# Recognizing a Treponema phasin with a minibinder

A helical surface rich in alanine, serine and charged residues poses an awkward chemical problem. Small side chains offer little to grip, while polar groups give up their water profitably only when a partner replaces the lost hydrogen bonds. The target here, a phasin family protein from Treponema, presented such a surface, interspersed with larger nonpolar residues.

Target sequence: MAIGDKIKRYFDKGVTASKTAFDKGMEASKTAFNKASSAVQDFSDKSVVRIEKHQFETKKEEQLLALGKKVFEKFAGDTASAVRADDADIAPIVAEVKHCDEEIAKREEALAQKPKQD

Starting minibinder, 72 residues: NSLRGGMPITEKDLKWYIQQQAEESEVFRNLVREEAKKLGISEKEVVKILQEIVVMNKEEFVEELYRLADRQ

Structure prediction before any mutation:
Amino acid sequence: MAIGDKIKRYFDKGVTASKTAFDKGMEASKTAFNKASSAVQDFSDKSVVRIEKHQFETKKEEQLLALGKKVFEKFAGDTASAVRADDADIAPIVAEVKHCDEEIAKREEALAQKPKQD
Amino acid sequence: NSLRGGMPITEKDLKWYIQQQAEESEVFRNLVREEAKKLGISEKEVVKILQEIVVMNKEEFVEELYRLADRQ
Repeated sequence: MAIGDKIKRYFDKGVTASKTAFDKGMEASKTAFNKASSAVQDFSDKSVVRIEKHQFETKKEEQLLALGKKVFEKFAGDTASAVRADDADIAPIVAEVKHCDEEIAKREEALAQKPKQD
Repeated sequence: NSLRGGMPITEKDLKWYIQQQAEESEVFRNLVREEAKKLGISEKEVVKILQEIVVMNKEEFVEELYRLADRQ
């Protein structure tokens, strides 16, 4: 058997073994996921609300970063000696942060309520 | 729904959700620990695999989340 054929055979076995281990990990993890979903149904009932709250928290952080960058540009660029909330390039950012806070508060209130049965 | 002010649920959101459950739910964390021991890999690797499984089945998982959230 040529030495090149041996090397190729070992490489193919290594690739196959690696894929098989990945597939077994994927199947075992599906089982764990199903068990976890069944065990935490109370959290599952509110999971969408938690995800939405996170989305607004992330958006708020992005907007606050944008606000900081905008203010920095104005001071470092010598464009303005002061920044006002009603500046045309500031007001929309502040409004979006306030909107995010309102939506977060709605989700916090929903997470604090017990489910109702009809 | 009066609460639907957020963006559609994304793959990033689902990965975050799985990570959050692994950190905050004692039941889920215990299951992750048990799977890690069984598979001989780290807990972080189990969470990563679960995140990929959820992403691969995104539509089904999102539908299940909405079904659980639908209370009317």

None of these binders was made or assayed; all structures and outcomes were computed.

In the starting model, binder D13, W16 and Y17 in helix 1 gathered around target I51. Binder helix 2 lay along target K35 to V40, helix 3 near target G25 to S29, and helix 4 reached from target F33 to V48. A script chose the mutations and applied them to the reference, meaning the best design so far.

## Round 1: L3F

Following L3F, the complex showed essentially unchanged predicted binding. In the binder's N-terminal loop, leucine had rested against target K106 and R107, with its backbone hydrogen-bonded to R107. Phenylalanine kept only the K106 contact, and its larger surface apparently offered no advantage. The starting design remained the reference.

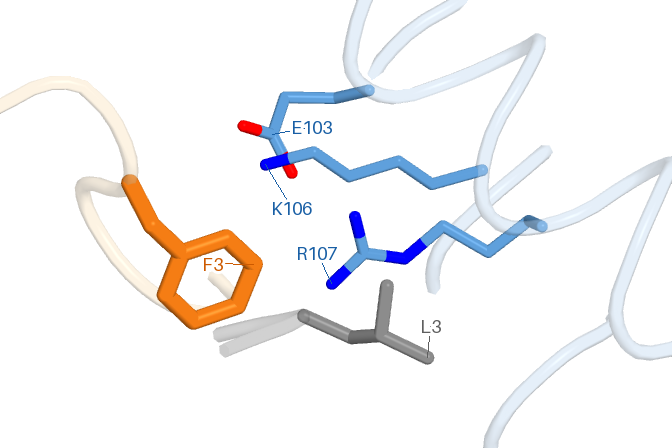
L3F near target E103, K106 and R107, with the old binder laid onto the new pose (old side chain gray, new orange, target residues blue). Only one of the repeated predictions is pictured each time, with dashes for its possible hydrogen bonds; a bond that most other predictions lack is treated as absent in the text.

## Round 2: I18V

I18V amounted to a non-event for modelled binding. Neither side chain at this helix 1 position engaged the target consistently. The binder moved and shed contacts with target G25, A36 and V40, at little apparent cost. Isoleucine was retained.

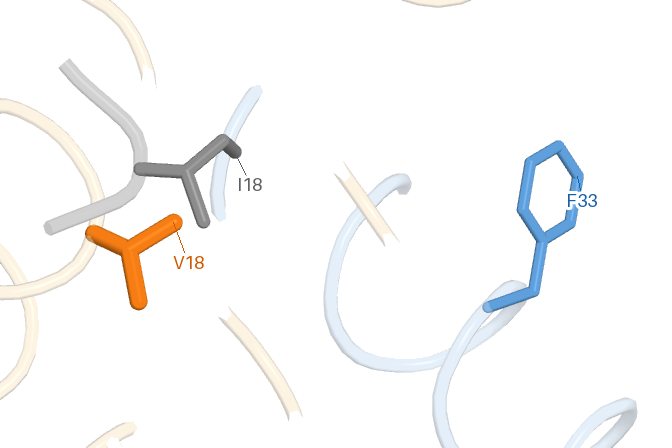
I18V, shown with target F33.

## Round 3: L65V

Compared with the reference, the L65V binder showed a loss of predicted affinity. Leucine, in helix 4, had only grazed target S47, V48 and I51, yet the mutant could not be placed reliably. Such light contacts hardly explained the result; possibly the shorter, β-branched valine supported the binder's own helix less well. Leucine stayed.

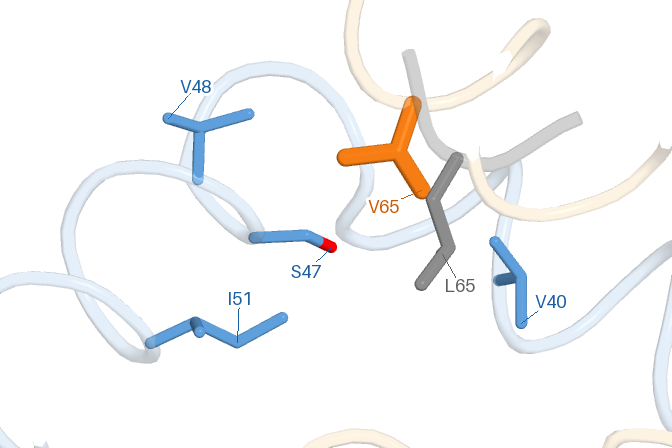
L65V with target V40, S47, V48 and I51.

## Round 4: E60Y/A69E

When modelled, E60Y/A69E appeared to enhance binding, and it became the reference. In helix 4, binder E60 had lacked a lasting partner, whereas tyrosine met target F33 and hydrogen-bonded to target S37. Binder A69 had skimmed target D45 and V48; glutamate settled against V48.

The binder also shifted, bringing its I53 and N57 onto target F33. Covering that aromatic ring plausibly helped, but this round could not apportion credit between the mutations.

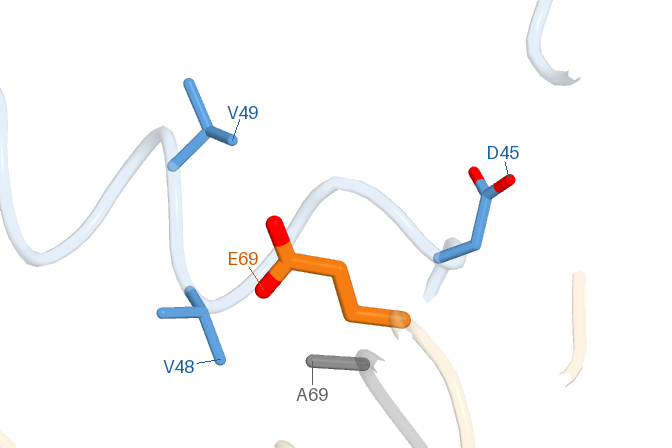
A69E with target D45, V48 and V49.

## Round 5: L68R

Following L68R, the complex showed improved predicted binding. Leucine in helix 4 had leaned on target Q41. Arginine lay against target F43 and hydrogen-bonded to target S47 and the backbone of F43 and S44. Loops often leave carbonyl groups free, which probably suited this long hydrogen-bond donor. Binder Q21 also gained hydrogen bonds to target S44, and L68R was carried forward.

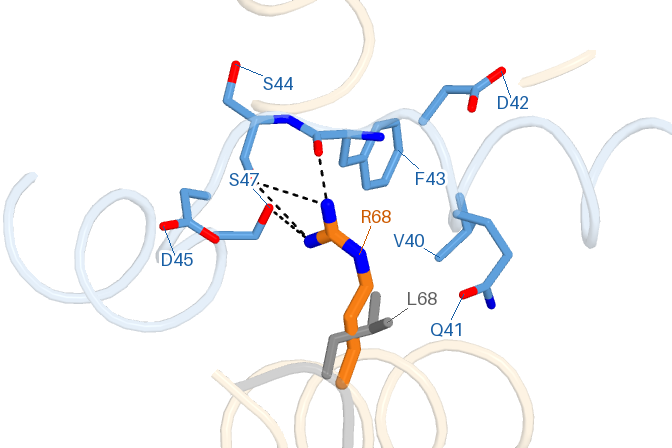
L68R with target V40 through D45 and S47.

## Round 6: E69D

E69D amounted to a loss for predicted binding. In the reference, binder E69 contacted target K46 and V48 and hydrogen-bonded to the backbone of S47, V48 and V49. These last residues began a target helix, where unpaired amide groups typically welcome a carboxylate.

Aspartate kept only the V48 contact, suggesting that the same charge with one methylene less could not reach. The binder also moved, placing its D70 near the like-charged target D45. Glutamate was kept.

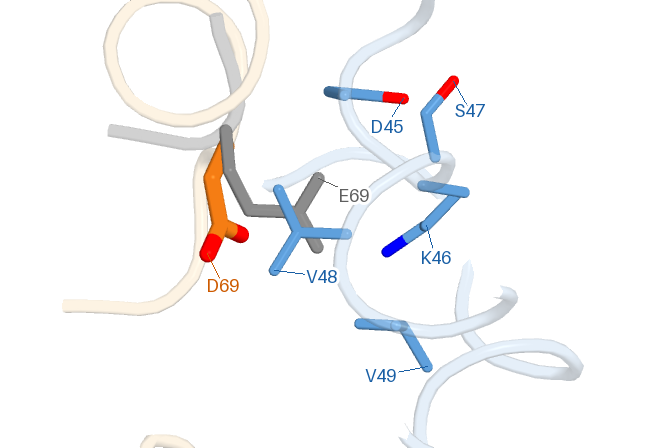
E69D with target D45 through V49.

## Round 7: E69R

Relative to the reference, the E69R binder showed a large loss of predicted affinity and was set aside. Arginine still touched target V48, but glutamate's hydrogen bonds vanished, and in the altered pose so did those between binder Q21 and target S44. Length alone seemed insufficient: a cationic donor is a poor match for the amino end of a helix.

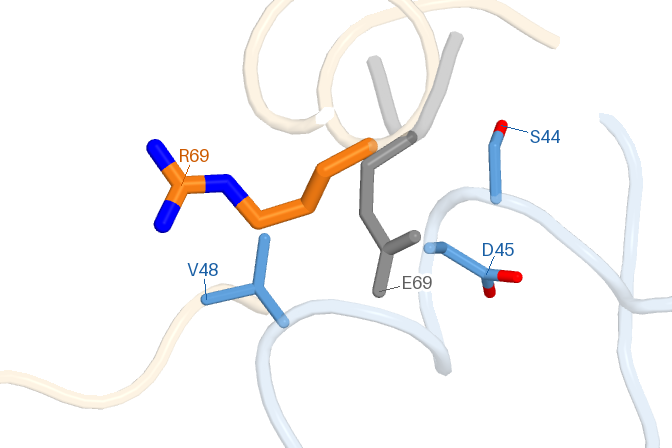
E69R with target S44, D45 and V48, the old binder superimposed on the new pose.

## Round 8: R68Q

The mutation modelled here, R68Q, appeared to impair binding. Glutamine hydrogen-bonded to the backbone of target V40 and gave up arginine's contacts with target F43, S44 and S47. Since both leucine and glutamine fared worse than arginine, its reach, its charge or both probably mattered. The reference kept R68.

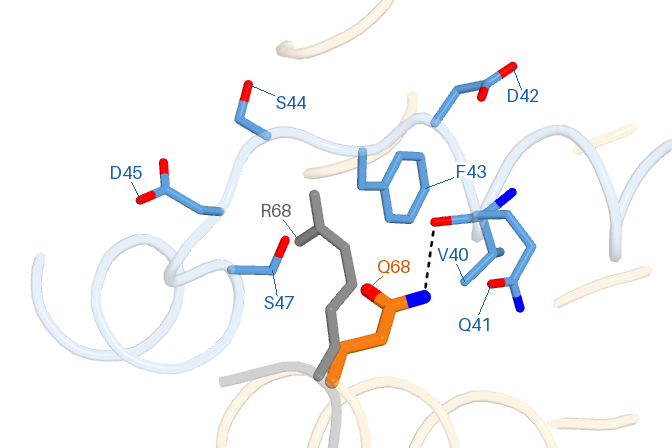
R68Q with target V40 through D45 and S47.

## Round 9: Y60E

Following Y60E, the complex showed severely impaired predicted binding. The restored glutamate scarcely reached target F33, where tyrosine had rested, and the displaced binder lost the contact between its L31 and target A39. This reversion isolated one mutation from round 4 and supported a role for the ring, without establishing what A69E alone had contributed. Tyrosine stayed.

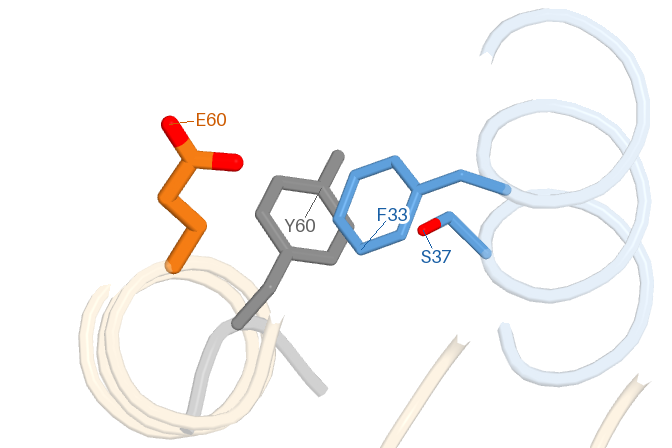
Y60E with target F33 and S37.

## Round 10: W16F

W16F was a heavy loss for computed binding and was discarded. Tryptophan in helix 1 had lain across target I51 and H54; with phenylalanine, no dependable arrangement of the complex emerged. Aromatic character was apparently not enough, perhaps because covering both residues took the broader indole.

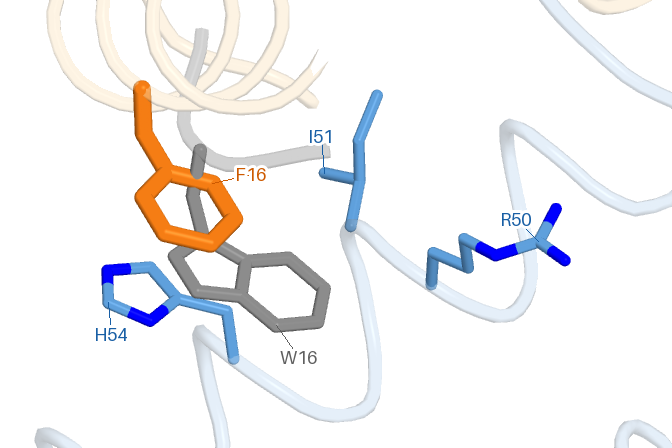
W16F with target R50, I51 and H54.

## Round 11: G5S

Compared with the reference, the G5S binder showed a gain in predicted affinity. Glycine in the N-terminal loop had merely brushed target R107. Serine nestled against target E52 and F56, hydrogen-bonding to E52 through both backbone and side chain. A small hydroxyl donor suits a carboxylate, and replacing glycine may also have steadied the loop. Elsewhere, binder I18 met target F43, while binder R68 lost its bond to target S44. This design became the reference.

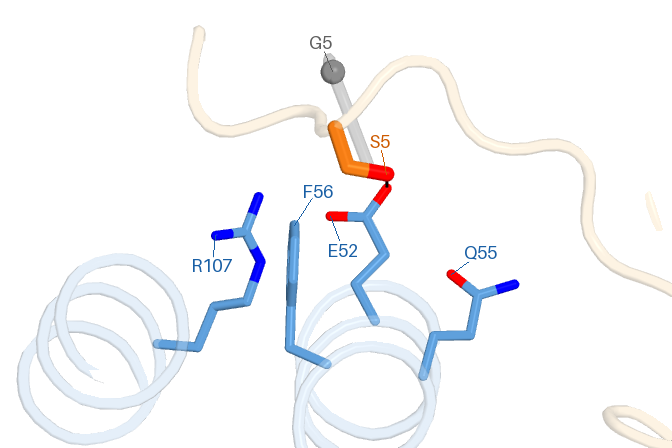
G5S with target E52, Q55, F56 and R107.

## Round 12: S5E/Y17L

When modelled, S5E/Y17L appeared to impair binding greatly. Glutamate abandoned serine's contacts with target E52 and F56, plausibly repelled by E52. In helix 1, binder Y17 had spanned target F43, S47, R50 and I51 and hydrogen-bonded to S47; leucine reached only F43 and S47, without that bond. The pose changed, and either mutation could have been responsible. Neither was kept.

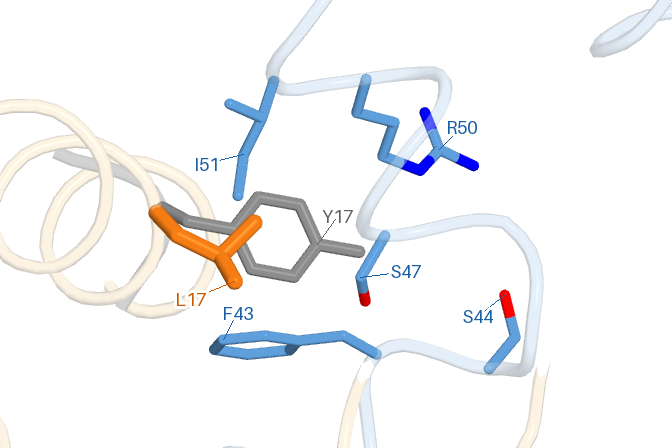
Y17L with target F43, S44, S47, R50 and I51.

## Round 13: F61P

Following F61P, the complex showed far weaker predicted binding. Phenylalanine in helix 4 had covered target F33, A36, S37 and V40, a largely nonpolar helical face. Proline held none of these, and the binder shifted. It both removed the ring and probably distorted the helix, effects that could not be separated. Binder F61 was retained.

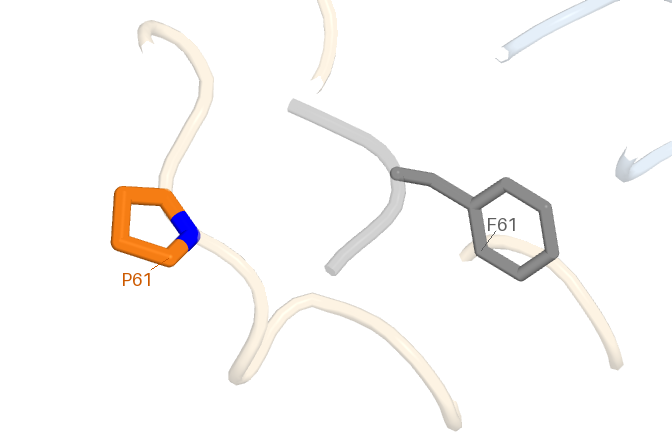
F61P, with the old binder laid onto the new pose and no target residues drawn.

## Round 14: P8V/L50K

P8V/L50K was a large loss for predicted binding, and the reference stood. Valine preserved the backbone hydrogen bond from binder loop position 8 to target Q55. In helix 3, leucine had sat against target A36, whereas lysine only skirted target A32; binder F28 and L31 also slipped off target A39. A charge at a nonpolar contact seemed the likelier cause, although neither mutation was tried alone.

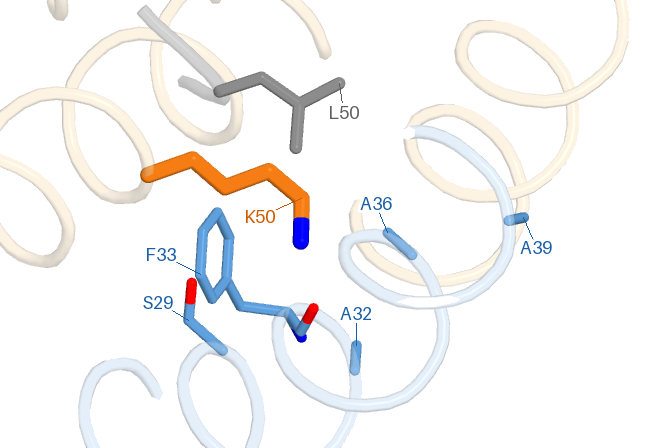
L50K with target S29, A32, F33, A36 and A39.

## Round 15: Y60F

Relative to the reference, the Y60F binder showed no appreciable change in predicted affinity. Phenylalanine met target F33 as tyrosine had. Read alongside Y60E, this suggested that the ring did the work and the hydroxyl was dispensable. The reference kept tyrosine.

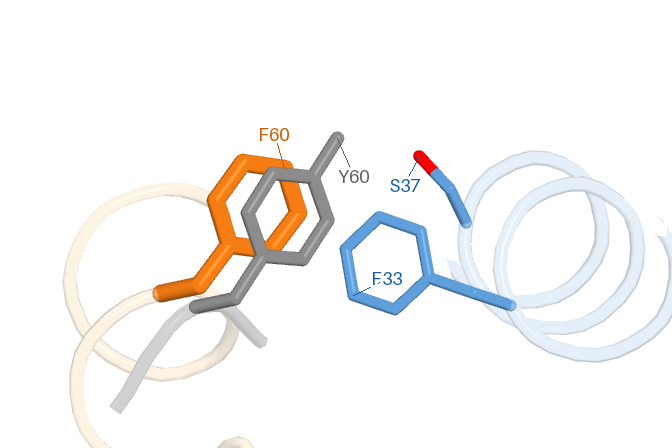
Y60F with target F33 and S37.

## Round 16: Y17N

The mutation modelled here, Y17N, appeared to weaken binding sharply. Asparagine still touched target I51 but lost tyrosine's hold on target F43, S47 and R50. As the binder moved, its I18 also left target F43. A short polar group seemingly could not replace a ring that both covered surface and positioned a hydroxyl. Tyrosine remained.

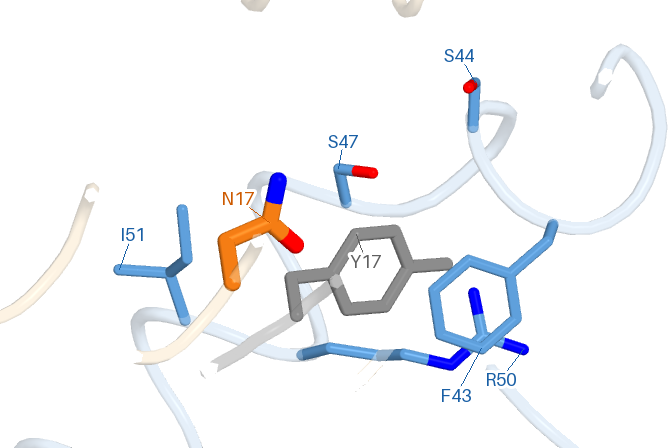
Y17N with target F43, S44, S47, R50 and I51.

## Round 17: S5V

Following S5V, the complex showed much poorer predicted binding, so serine stayed. Valine lost the contacts with target E52 and F56 and, like glycine and glutamate, only glanced off target R107. Of the residues tried, serine alone could donate a side-chain hydrogen bond to target E52, a likely reason for its advantage.

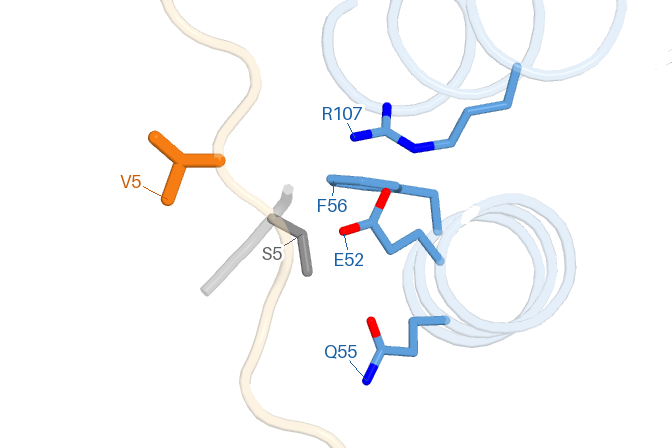
S5V with target E52, Q55, F56 and R107.

## The resulting design: G5S/E60Y/L68R/A69E

The best design was the reference established in round 11. It was predicted to bind far better than the start, with a confidently modelled interface.

Final sequence: NSLRSGMPITEKDLKWYIQQQAEESEVFRNLVREEAKKLGISEKEVVKILQEIVVMNKEYFVEELYRREDRQ

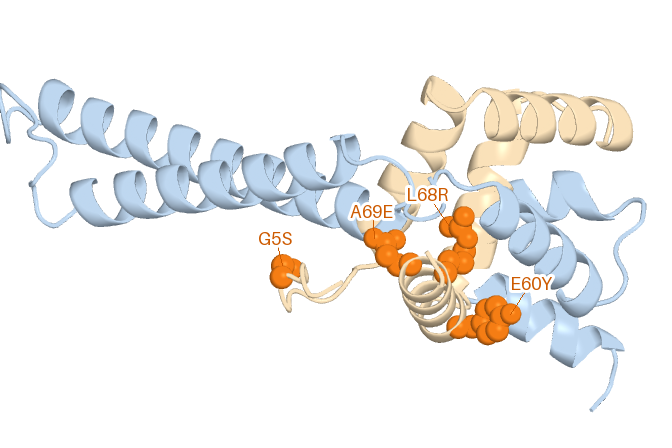
The whole final complex, with the target pale blue, the binder pale orange and side chains that differ from the start as orange spheres.

## What the target asked of a binder

The predictions favored broad aromatic side chains against the target's helices: binder F61 and either tyrosine or phenylalanine at position 60 around target F33, binder W16 across target I51 and H54, and binder Y17 bridging target F43 and I51.

They also favored closely matched polar partners: serine at binder position 5 for target E52, arginine at 68 for the loop backbone at target F43, and glutamate at 69 for the helix beginning at target S47.

The models argued against smaller side chains at binder positions 16 and 17, glutamate at 60, proline at 61, valine at 5 or 65, leucine or glutamine at 68, and a shortened or positive side chain at 69. Less certainly, since each was tried only in a pair, they disfavored glutamate at 5 and lysine at 50.